Q: The target is a DUF2004 domain-containing protein from Rhodocytophaga: MHTYSSRYFGEIDLEKAEEWYESEIEYKGRIVSIDLYIDKPKQTDAATFELVDNFLNNLSEYEISISLALKKDLKEKGFTHSYIQIVKDEIETDEMDELLLNVDKKLKKQDQILSAIYLSRIGLYADKEDETLAIFDYTISEDLTDELLVVSISKDKQIKKIIVES

The starting binder is a nanobody, numbered sequentially along its chain: QVQLVESGGGLVQAGGSLRLSCAASGYLSRYRAMGWFRQAPGKEREGVAAMLLRPDKPLYADSVKGRFTISRDKGKNTVYLQMDSLKPEDTATYYCAALKSGNWLNEDHQWGQGTQVTVSS

Modelled complex:
Amino acid sequence: MHTYSSRYFGEIDLEKAEEWYESEIEYKGRIVSIDLYIDKPKQTDAATFELVDNFLNNLSEYEISISLALKKDLKEKGFTHSYIQIVKDEIETDEMDELLLNVDKKLKKQDQILSAIYLSRIGLYADKEDETLAIFDYTISEDLTDELLVVSISKDKQIKKIIVES
Amino acid sequence: QVQLVESGGGLVQAGGSLRLSCAASGYLSRYRAMGWFRQAPGKEREGVAAMLLRPDKPLYADSVKGRFTISRDKGKNTVYLQMDSLKPEDTATYYCAALKSGNWLNEDHQWGQGTQVTVSS
Repeated sequence: MHTYSSRYFGEIDLEKAEEWYESEIEYKGRIVSIDLYIDKPKQTDAATFELVDNFLNNLSEYEISISLALKKDLKEKGFTHSYIQIVKDEIETDEMDELLLNVDKKLKKQDQILSAIYLSRIGLYADKEDETLAIFDYTISEDLTDELLVVSISKDKQIKKIIVES
Repeated sequence: QVQLVESGGGLVQAGGSLRLSCAASGYLSRYRAMGWFRQAPGKEREGVAAMLLRPDKPLYADSVKGRFTISRDKGKNTVYLQMDSLKPEDTATYYCAALKSGNWLNEDHQWGQGTQVTVSS
């Protein structure tokens, strides 16, 4: 049996690779869902899973880059700004106050909200034909809003899009 | 919780077409896919097609590839199943499902009530 041992997805039978793998990681005190989609599993190999594991091994570096990009996008009134306005309008004042309970109150309200936004999911796409390598889903609350701030990273490991999705 | 409402079933002649709709309400962001399953009398429920979410990626059972097309309207949280070249073997109750995993043959599903599709020869 040809087996690959992924640090994140466990033992993989490369001869019987599946279209979907999922797991969880702990990151900054939170459980983050991770999933991997493979469009052509019969054509996959160990190098595919090595690429994914290597990306996840460096998650903190990508998160630092994303944090900087979101701050810049907010100042430029891009989709990060749109996300913050949407959730401010959707979430009741009392509920928002609870979400912001432990944030630095010296910050402007929009920066308080940005600091409360957290990573909930990373979707990974290892097929060579896909331009996208990873999708990062951010939310202020999985319980109080269906809106996500979504950041895509391309195969060349650059941030390609910041958008709002539901 | 998510609520799923199917529509579009009916009676059609073999070779004909139908389009099923599934409208979702509630919080869909916790789900990884929406899909269609079917069950004929005396048979087990089987997967037909699913749409992985963020980004949208369609999945199909082998028996329907090339004949059925799944699509999604993000603005309405609605998933459609366009069924072309229908065969009597496609006769079944069709169920919409919200799936917490892209492993769409997994049993951890939120189900709709189903809509009947009958294909006559």

A: All structures and binding effects here are computed predictions, not experimental measurements.

Q: My colleague thinks the binder does worse with asparagine in place of both Leu28 and Gly102. Is that true?

A: Yes, predicted binding is weaker, so the starting design remains the incumbent. Leu28's backbone hydrogen-bonds to target Asp146, whereas Asn28 only grazes it, and binder Tyr27 and Ser29 also lose contacts there. Asn102 hardly reaches target Glu22, offering little in return.

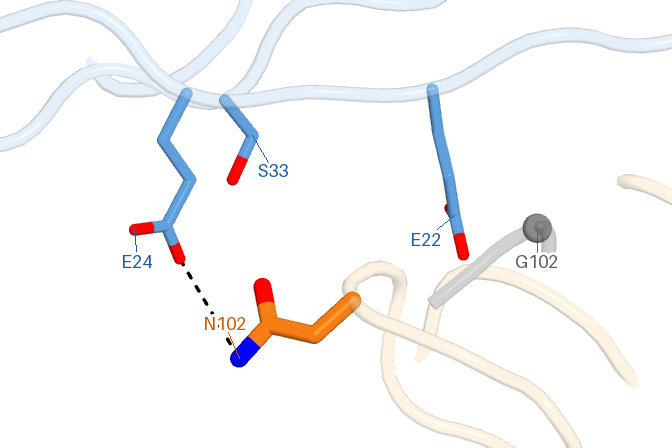
Asparagine (orange) in place of Gly102 (gray), with target Glu22, Glu24 and Ser33 (blue). The close-ups each come from a single predicted structure, whose polar contacts are dashed; the text follows the consensus of the predictions, so the two can differ.

Q: With arginine in place of Leu52 and lysine in place of Arg54, does it bind more or less avidly?

A: Far less avidly, the prediction suggests. In the incumbent's CDR2 loop, Leu52 lies against target Trp20 and Tyr37, and Arg54 forms a salt bridge with target Asp137. The candidate has no reliable placement, so its contacts cannot show which substitution hurts.

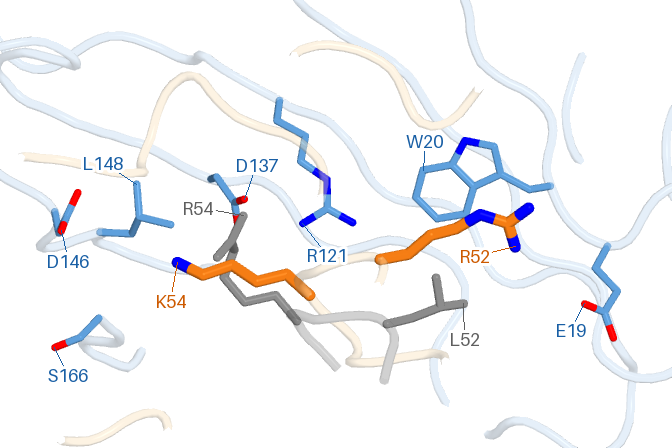
Lysine in place of Arg54 and arginine in place of Leu52, with target Trp20, Arg121 and Asp137.

Q: Would asparagine in place of Tyr27 and arginine in place of Lys57 change binding?

A: Yes, it is expected to weaken. Arg57 preserves lysine's contacts with target Tyr37 and Asp130. Asn27 hydrogen-bonds to the target's backbone but covers less of the Asp143 to Asp146 loop than tyrosine, and binder Leu28 and Ser29 lose their hydrogen bonds to Asp146. That loosening of CDR1 may be the cost.

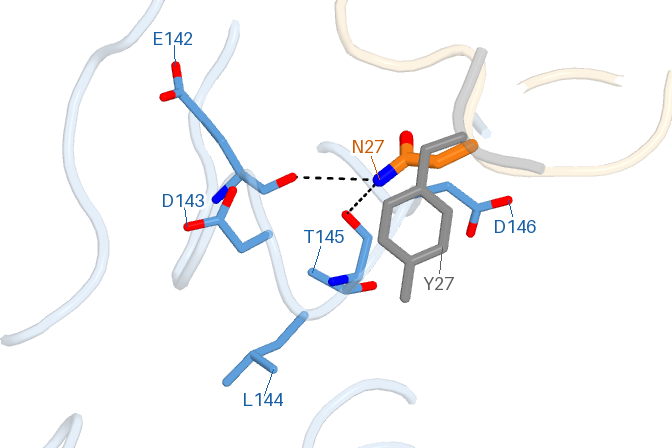
Asparagine in place of Tyr27, with target Glu142 through Asp146.

Q: Take proline in place of Tyr27, glutamine in place of both Leu28 and Ser29, and arginine in place of Ser101. Is binding poorer, as my colleague suspects?

A: No, it is predicted to be stronger, and this candidate becomes the incumbent. Ser29 contacts target Asp146 and Leu148; the longer Gln29 reaches further, hydrogen-bonding to target Thr139 and the backbone of Ser141 and Thr145. Arg101 turns a hydrogen bond with target Glu22 into a salt bridge. Gln28 keeps the backbone bond to Asp146, while Pro27 gives up tyrosine's packing. No substitution can be credited alone.

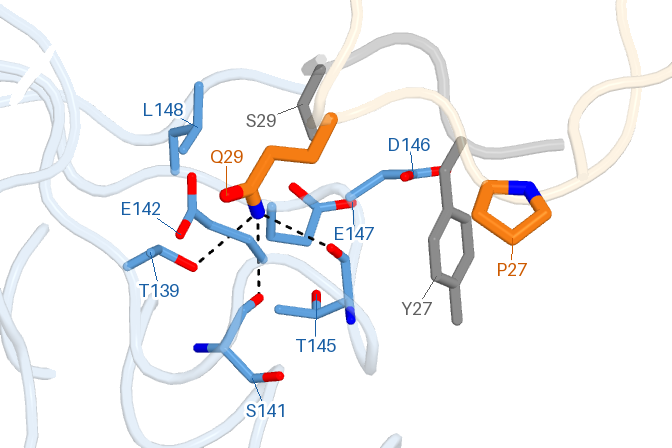
Glutamine in place of Ser29 and proline in place of Tyr27, with target Thr139, Ser141 and Asp146.

Q: Is binding more or less avid with glutamine in place of Arg32, arginine in place of Pro58, phenylalanine in place of Leu59 and leucine in place of Arg101?

A: Much less avid, as modelled, with no dependable arrangement of the complex. Arg32 and Arg101 pair with target Asp35 and Glu22, salt bridges that neutral replacements cannot make. Changing Pro58 and Leu59, beside target Tyr37 and Glu19, could also contribute.

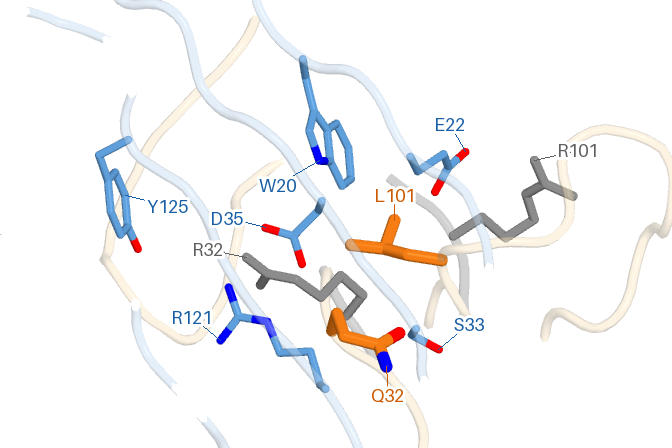
Leucine in place of Arg101 and glutamine in place of Arg32, with target Glu22 and Asp35.

Q: Would arginine in place of Pro58 and lysine in place of Gly102 make any difference?

A: Yes, computed binding is far weaker. Position 58 only brushes the target either way, and Lys102 retains glycine's backbone hydrogen bond to target Glu22. The contacts do not explain the drop, though proline and glycine often matter for loop shape.

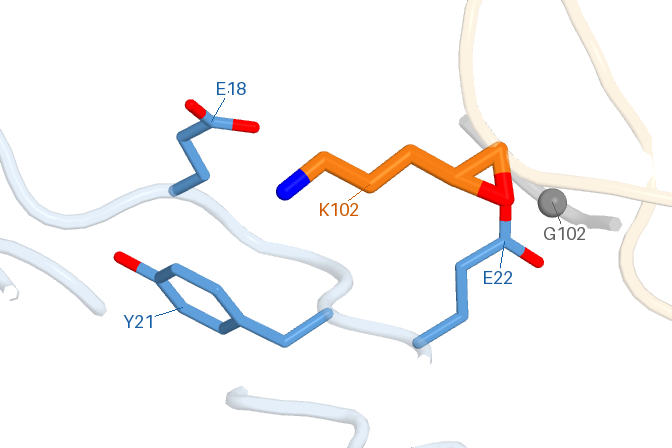
Lysine in place of Gly102, with target Glu18, Tyr21 and Glu22.

Q: My colleague expects poorer binding from leucine in place of Gly26, lysine in place of Arg30, methionine in place of Leu53 and phenylalanine in place of Leu59. Do you agree?

A: Yes, the predicted loss is large. Arg30 rests on target Glu142 and pairs with Asp143, but Lys30 holds neither despite its charge. Binder Gln28 and Gln29 also lose their backbone bonds to target Asp146. Positions 26 and 53 still contribute little contact, and Phe59's added packing against target Trp20 and Tyr37 does not compensate.

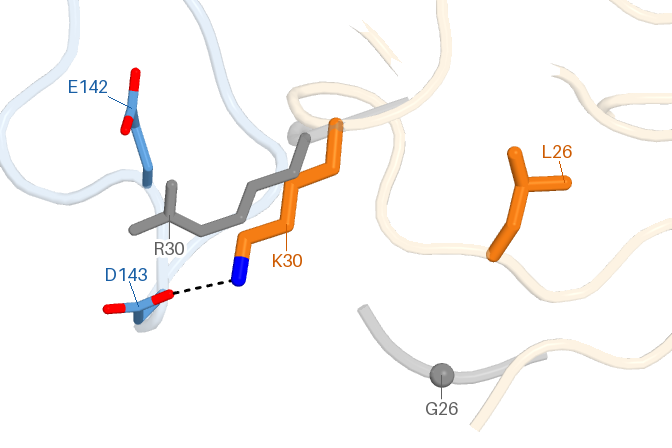
Lysine in place of Arg30 and leucine in place of Gly26, with target Glu142 and Asp143.

Q: With tyrosine in place of Leu52, isoleucine in place of Leu53, asparagine in place of Lys57 and methionine in place of Pro58, is binding tighter or looser?

A: Far looser, by prediction. Tyr52 keeps target Trp20 but loses Tyr37, Asn57 keeps target Tyr37 but loses Tyr125, and the faint contacts at 53 and 58 vanish. The binder shifts, breaking its Arg32 salt bridge to target Asp35, so the damage may be spread widely.

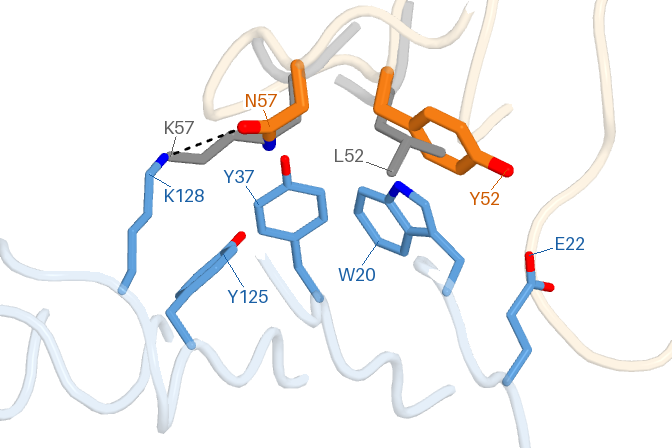
Asparagine in place of Lys57 and tyrosine in place of Leu52, with target Trp20, Tyr37 and Tyr125.

Q: Would restoring tyrosine in place of Pro27 and serine in place of Gln29 alter binding?

A: Yes, it is modelled as much weaker. Both restored residues contact target Asp146, but the short serine lacks glutamine's hydrogen bonds to target Thr139 and the nearby backbone. Since Pro27 has little contact to lose, Gln29 looks like the more important residue, although the two change together.

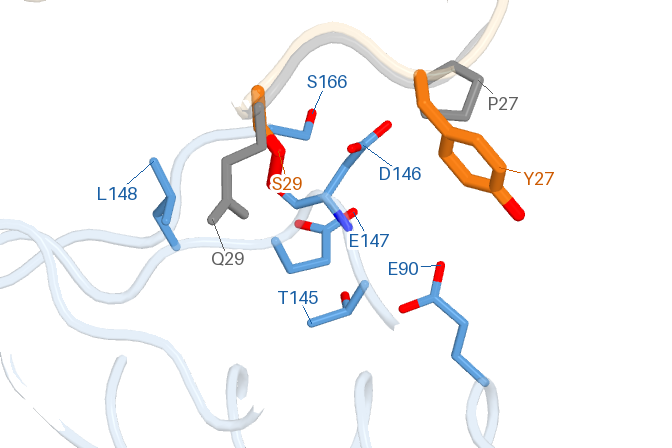
Serine in place of Gln29 and tyrosine in place of Pro27, with target Asp146 and Leu148.

Q: Is my colleague justified in expecting weaker binding with glutamate in place of Arg54 and leucine in place of Gly102?

A: Yes, predicted binding falls sharply, and no trustworthy pose emerges. Glutamate would put a negative charge where Arg54 pairs with target Asp137, plausibly turning attraction into repulsion. Leucine might also disturb Gly102's backbone bond to target Glu22.

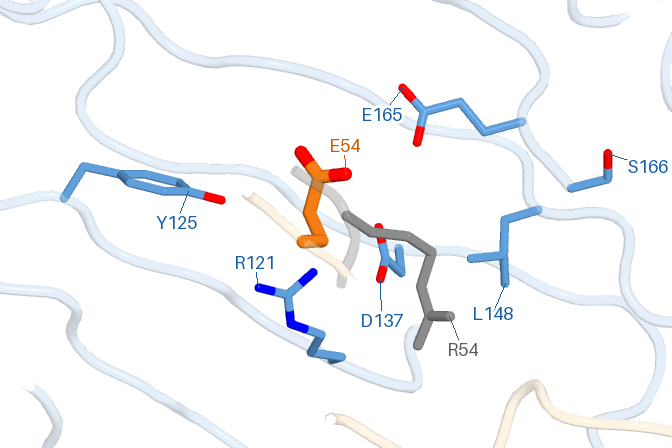
Glutamate in place of Arg54, with target Arg121, Asp137 and Glu165.

Q: After putting proline in place of Arg30 and aspartate in place of Pro55, does it bind more or less avidly?

A: Far less avidly, as computed. Pro30 loses arginine's hold on target Glu142 and Asp143. Pro55 sits against target Tyr125 and Ile135; Asp55 gives up Ile135 and, although it pairs with target Arg121, lies near the like-charged Asp35. Repulsion may offset that new salt bridge.

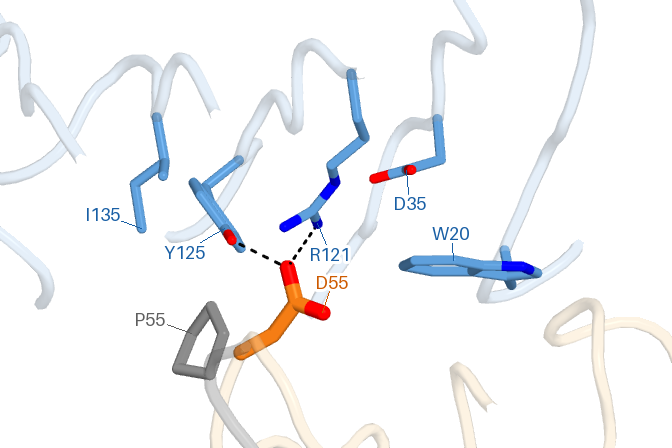
Aspartate in place of Pro55, with target Asp35, Arg121 and Tyr125.

Q: Would lysine in place of Pro27 and tryptophan in place of Pro55 leave binding any different?

A: Yes, it is predicted to strengthen, making this the new incumbent. Trp55 keeps proline's contacts with target Tyr125 and Ile135, extends over Tyr37, Gly123 and Leu124, and hydrogen-bonds to Asp35. A broad ring with a hydrogen-bond donor seems to suit these strands. Where Pro27 hardly touches anything, Lys27 pairs with target Glu90 and lies along Leu144 and Thr145. Either substitution, or both, could supply the gain.

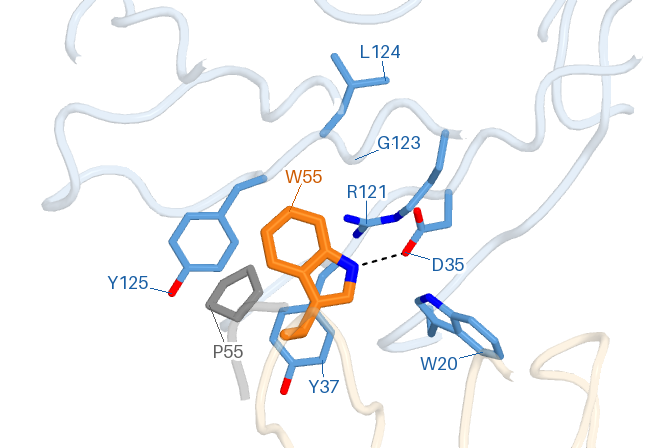
Tryptophan in place of Pro55, with target Asp35, Tyr37, Gly123 and Tyr125.

Q: Consider arginine in place of Gln29, tyrosine in place of Arg30, valine in place of Leu52 and arginine in place of Pro58. My colleague expects a loss; what is your view?

A: The prediction agrees, and the loss is large. The candidate cannot be placed with confidence. It removes Gln29's hydrogen-bonding amide and Arg30's charge beside target Glu142 and Asp143, and shortens the side chain facing target Trp20, but individual blame is uncertain.

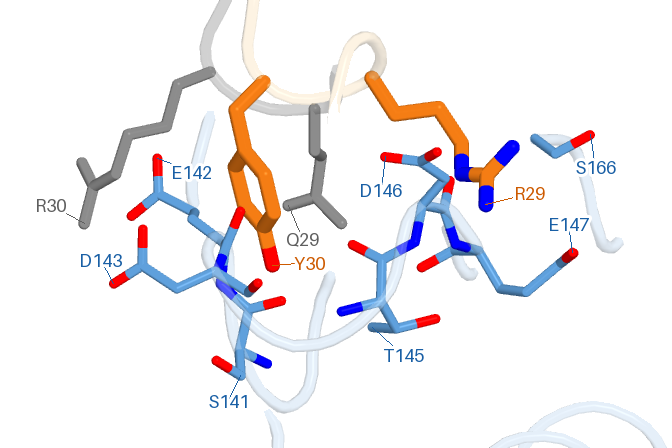
Arginine in place of Gln29 and tyrosine in place of Arg30, with target Glu142, Asp143 and Asp146.

Q: Is binding more or less avid with tyrosine in place of Lys27 and asparagine in place of Gln29?

A: Much less avid, the modelling suggests. Tyr27 loses the salt bridge to target Glu90 and merely skims Asp146. Asn29 still makes hydrogen bonds but no longer reaches target Thr139 or Glu142, perhaps because it is one carbon shorter. Binder Arg30 also lets go of Glu142.

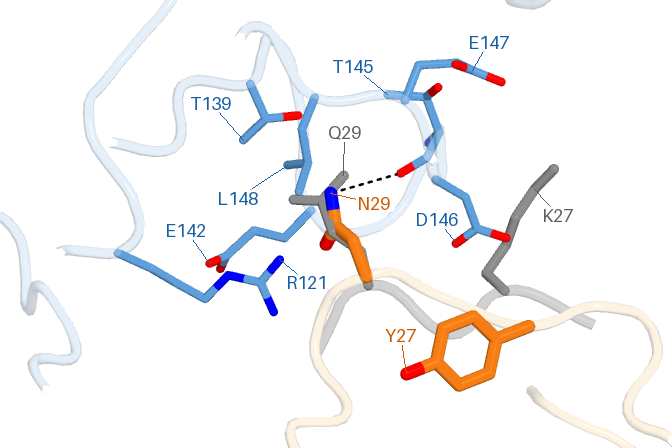
Asparagine in place of Gln29 and tyrosine in place of Lys27, with target Thr139, Glu142 and Asp146.

Q: Would asparagine in place of Gln28 and glycine in place of Arg32 affect binding?

A: Yes, it is expected to be far weaker. Asn28 preserves the backbone bond to target Asp146, whereas Gly32 loses arginine's packing against target Trp20. That missing side chain, possibly with added loop flexibility, is the likelier cause.

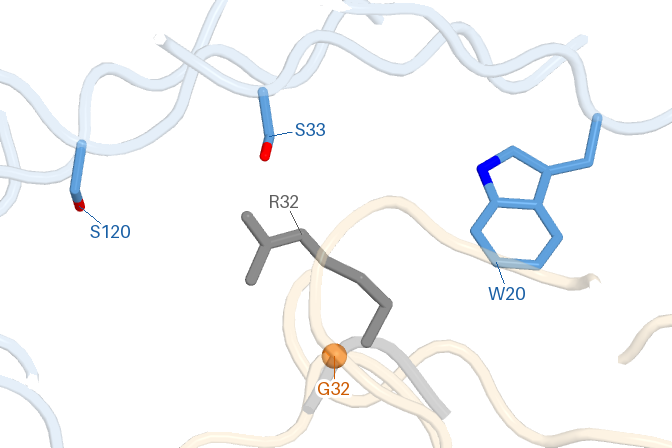
Glycine in place of Arg32, with target Trp20, Ser33 and Ser120.

Q: My colleague thinks valine in place of Leu52 and glutamine in place of Arg54 weaken binding. Do they?

A: Yes, greatly, according to the prediction. Val52 still meets target Trp20 and Tyr37. Gln54 hydrogen-bonds to target Arg121 but loses the salt bridges to Asp137 and Glu165, suggesting that those acids matter more than relief from a neighboring positive charge. Binder Lys27 loses its contacts too.

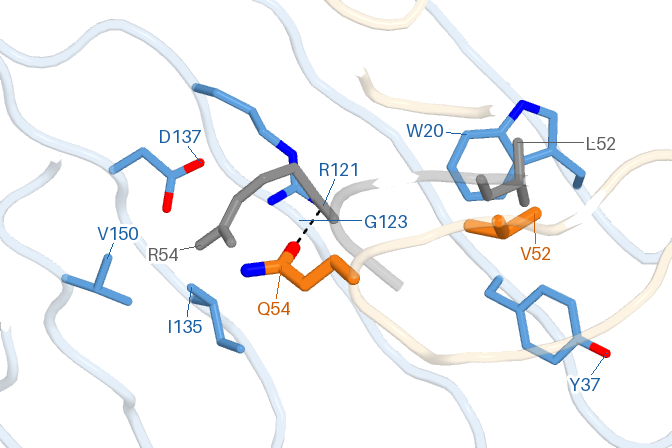
Glutamine in place of Arg54 and valine in place of Leu52, with target Trp20, Arg121 and Asp137.

Q: With leucine in place of Gln28, serine in place of both Gln29 and Arg101, and proline in place of Trp55, does it bind more or less avidly?

A: Less avidly, as predicted. Pro55 keeps only target Tyr125 and Ile135 from tryptophan's broad footprint. The binder shifts: Leu28 loses the backbone bond to target Asp146, Ser29 trades target Thr139 for Ser166, and Lys27 leaves target Glu90 for Glu147. Ser101 hydrogen-bonds to target Glu22, which the incumbent's Arg101 only grazes, but that is not enough.

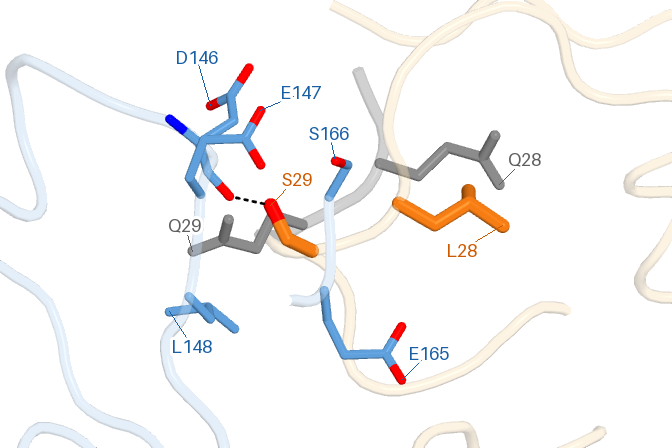
Serine in place of Gln29 and leucine in place of Gln28, with target Asp146, Leu148 and Ser166.

Q: Which design comes out best?

A: The incumbent carrying Lys27, Gln28, Gln29, Trp55 and Arg101, which has a confidently modelled interface and is predicted to bind far better than the start: QVQLVESGGGLVQAGGSLRLSCAASGKQQRYRAMGWFRQAPGKEREGVAAMLLRWDKPLYADSVKGRFTISRDKGKNTVYLQMDSLKPEDTATYYCAALKRGNWLNEDHQWGQGTQVTVSS

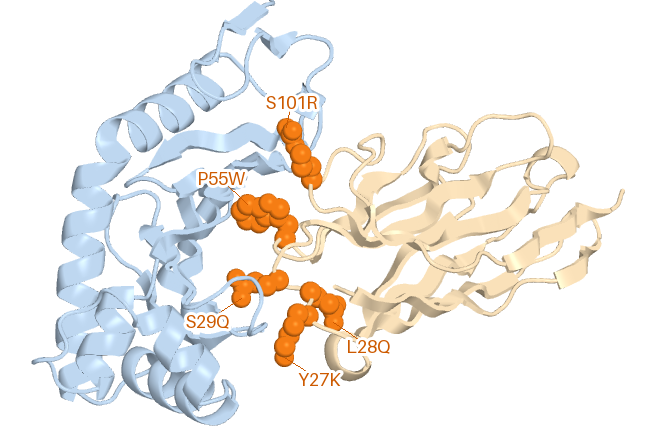
The final complex, with the target pale blue, the binder pale orange and side chains that differ from the start as orange spheres.

Q: What does this target want from a binder?

A: The predictions favor an interface carried by CDR1 and CDR2, though each residue's role is inferred from grouped substitutions. Around the target's acidic loop, they favor long polar or positive side chains: Lys27 reaching target Glu90, Gln29 bonding to target Thr139 and the loop backbone, and Arg30 pairing with target Glu142 and Asp143. Binder positions 28 and 102 contribute through their backbones.

Across the target's strands, they favor a broad aromatic at binder position 55, Arg54 for target Asp137 and Glu165, and Arg32 and Leu52 covering target Trp20. They disfavor shortening binder Gln29, stripping Arg32, or replacing Arg30 or Arg54, even with lysine. Candidates that change binder Pro58 or Gly102 also consistently fare worse, so sparse side-chain contact does not mean a position is free to vary.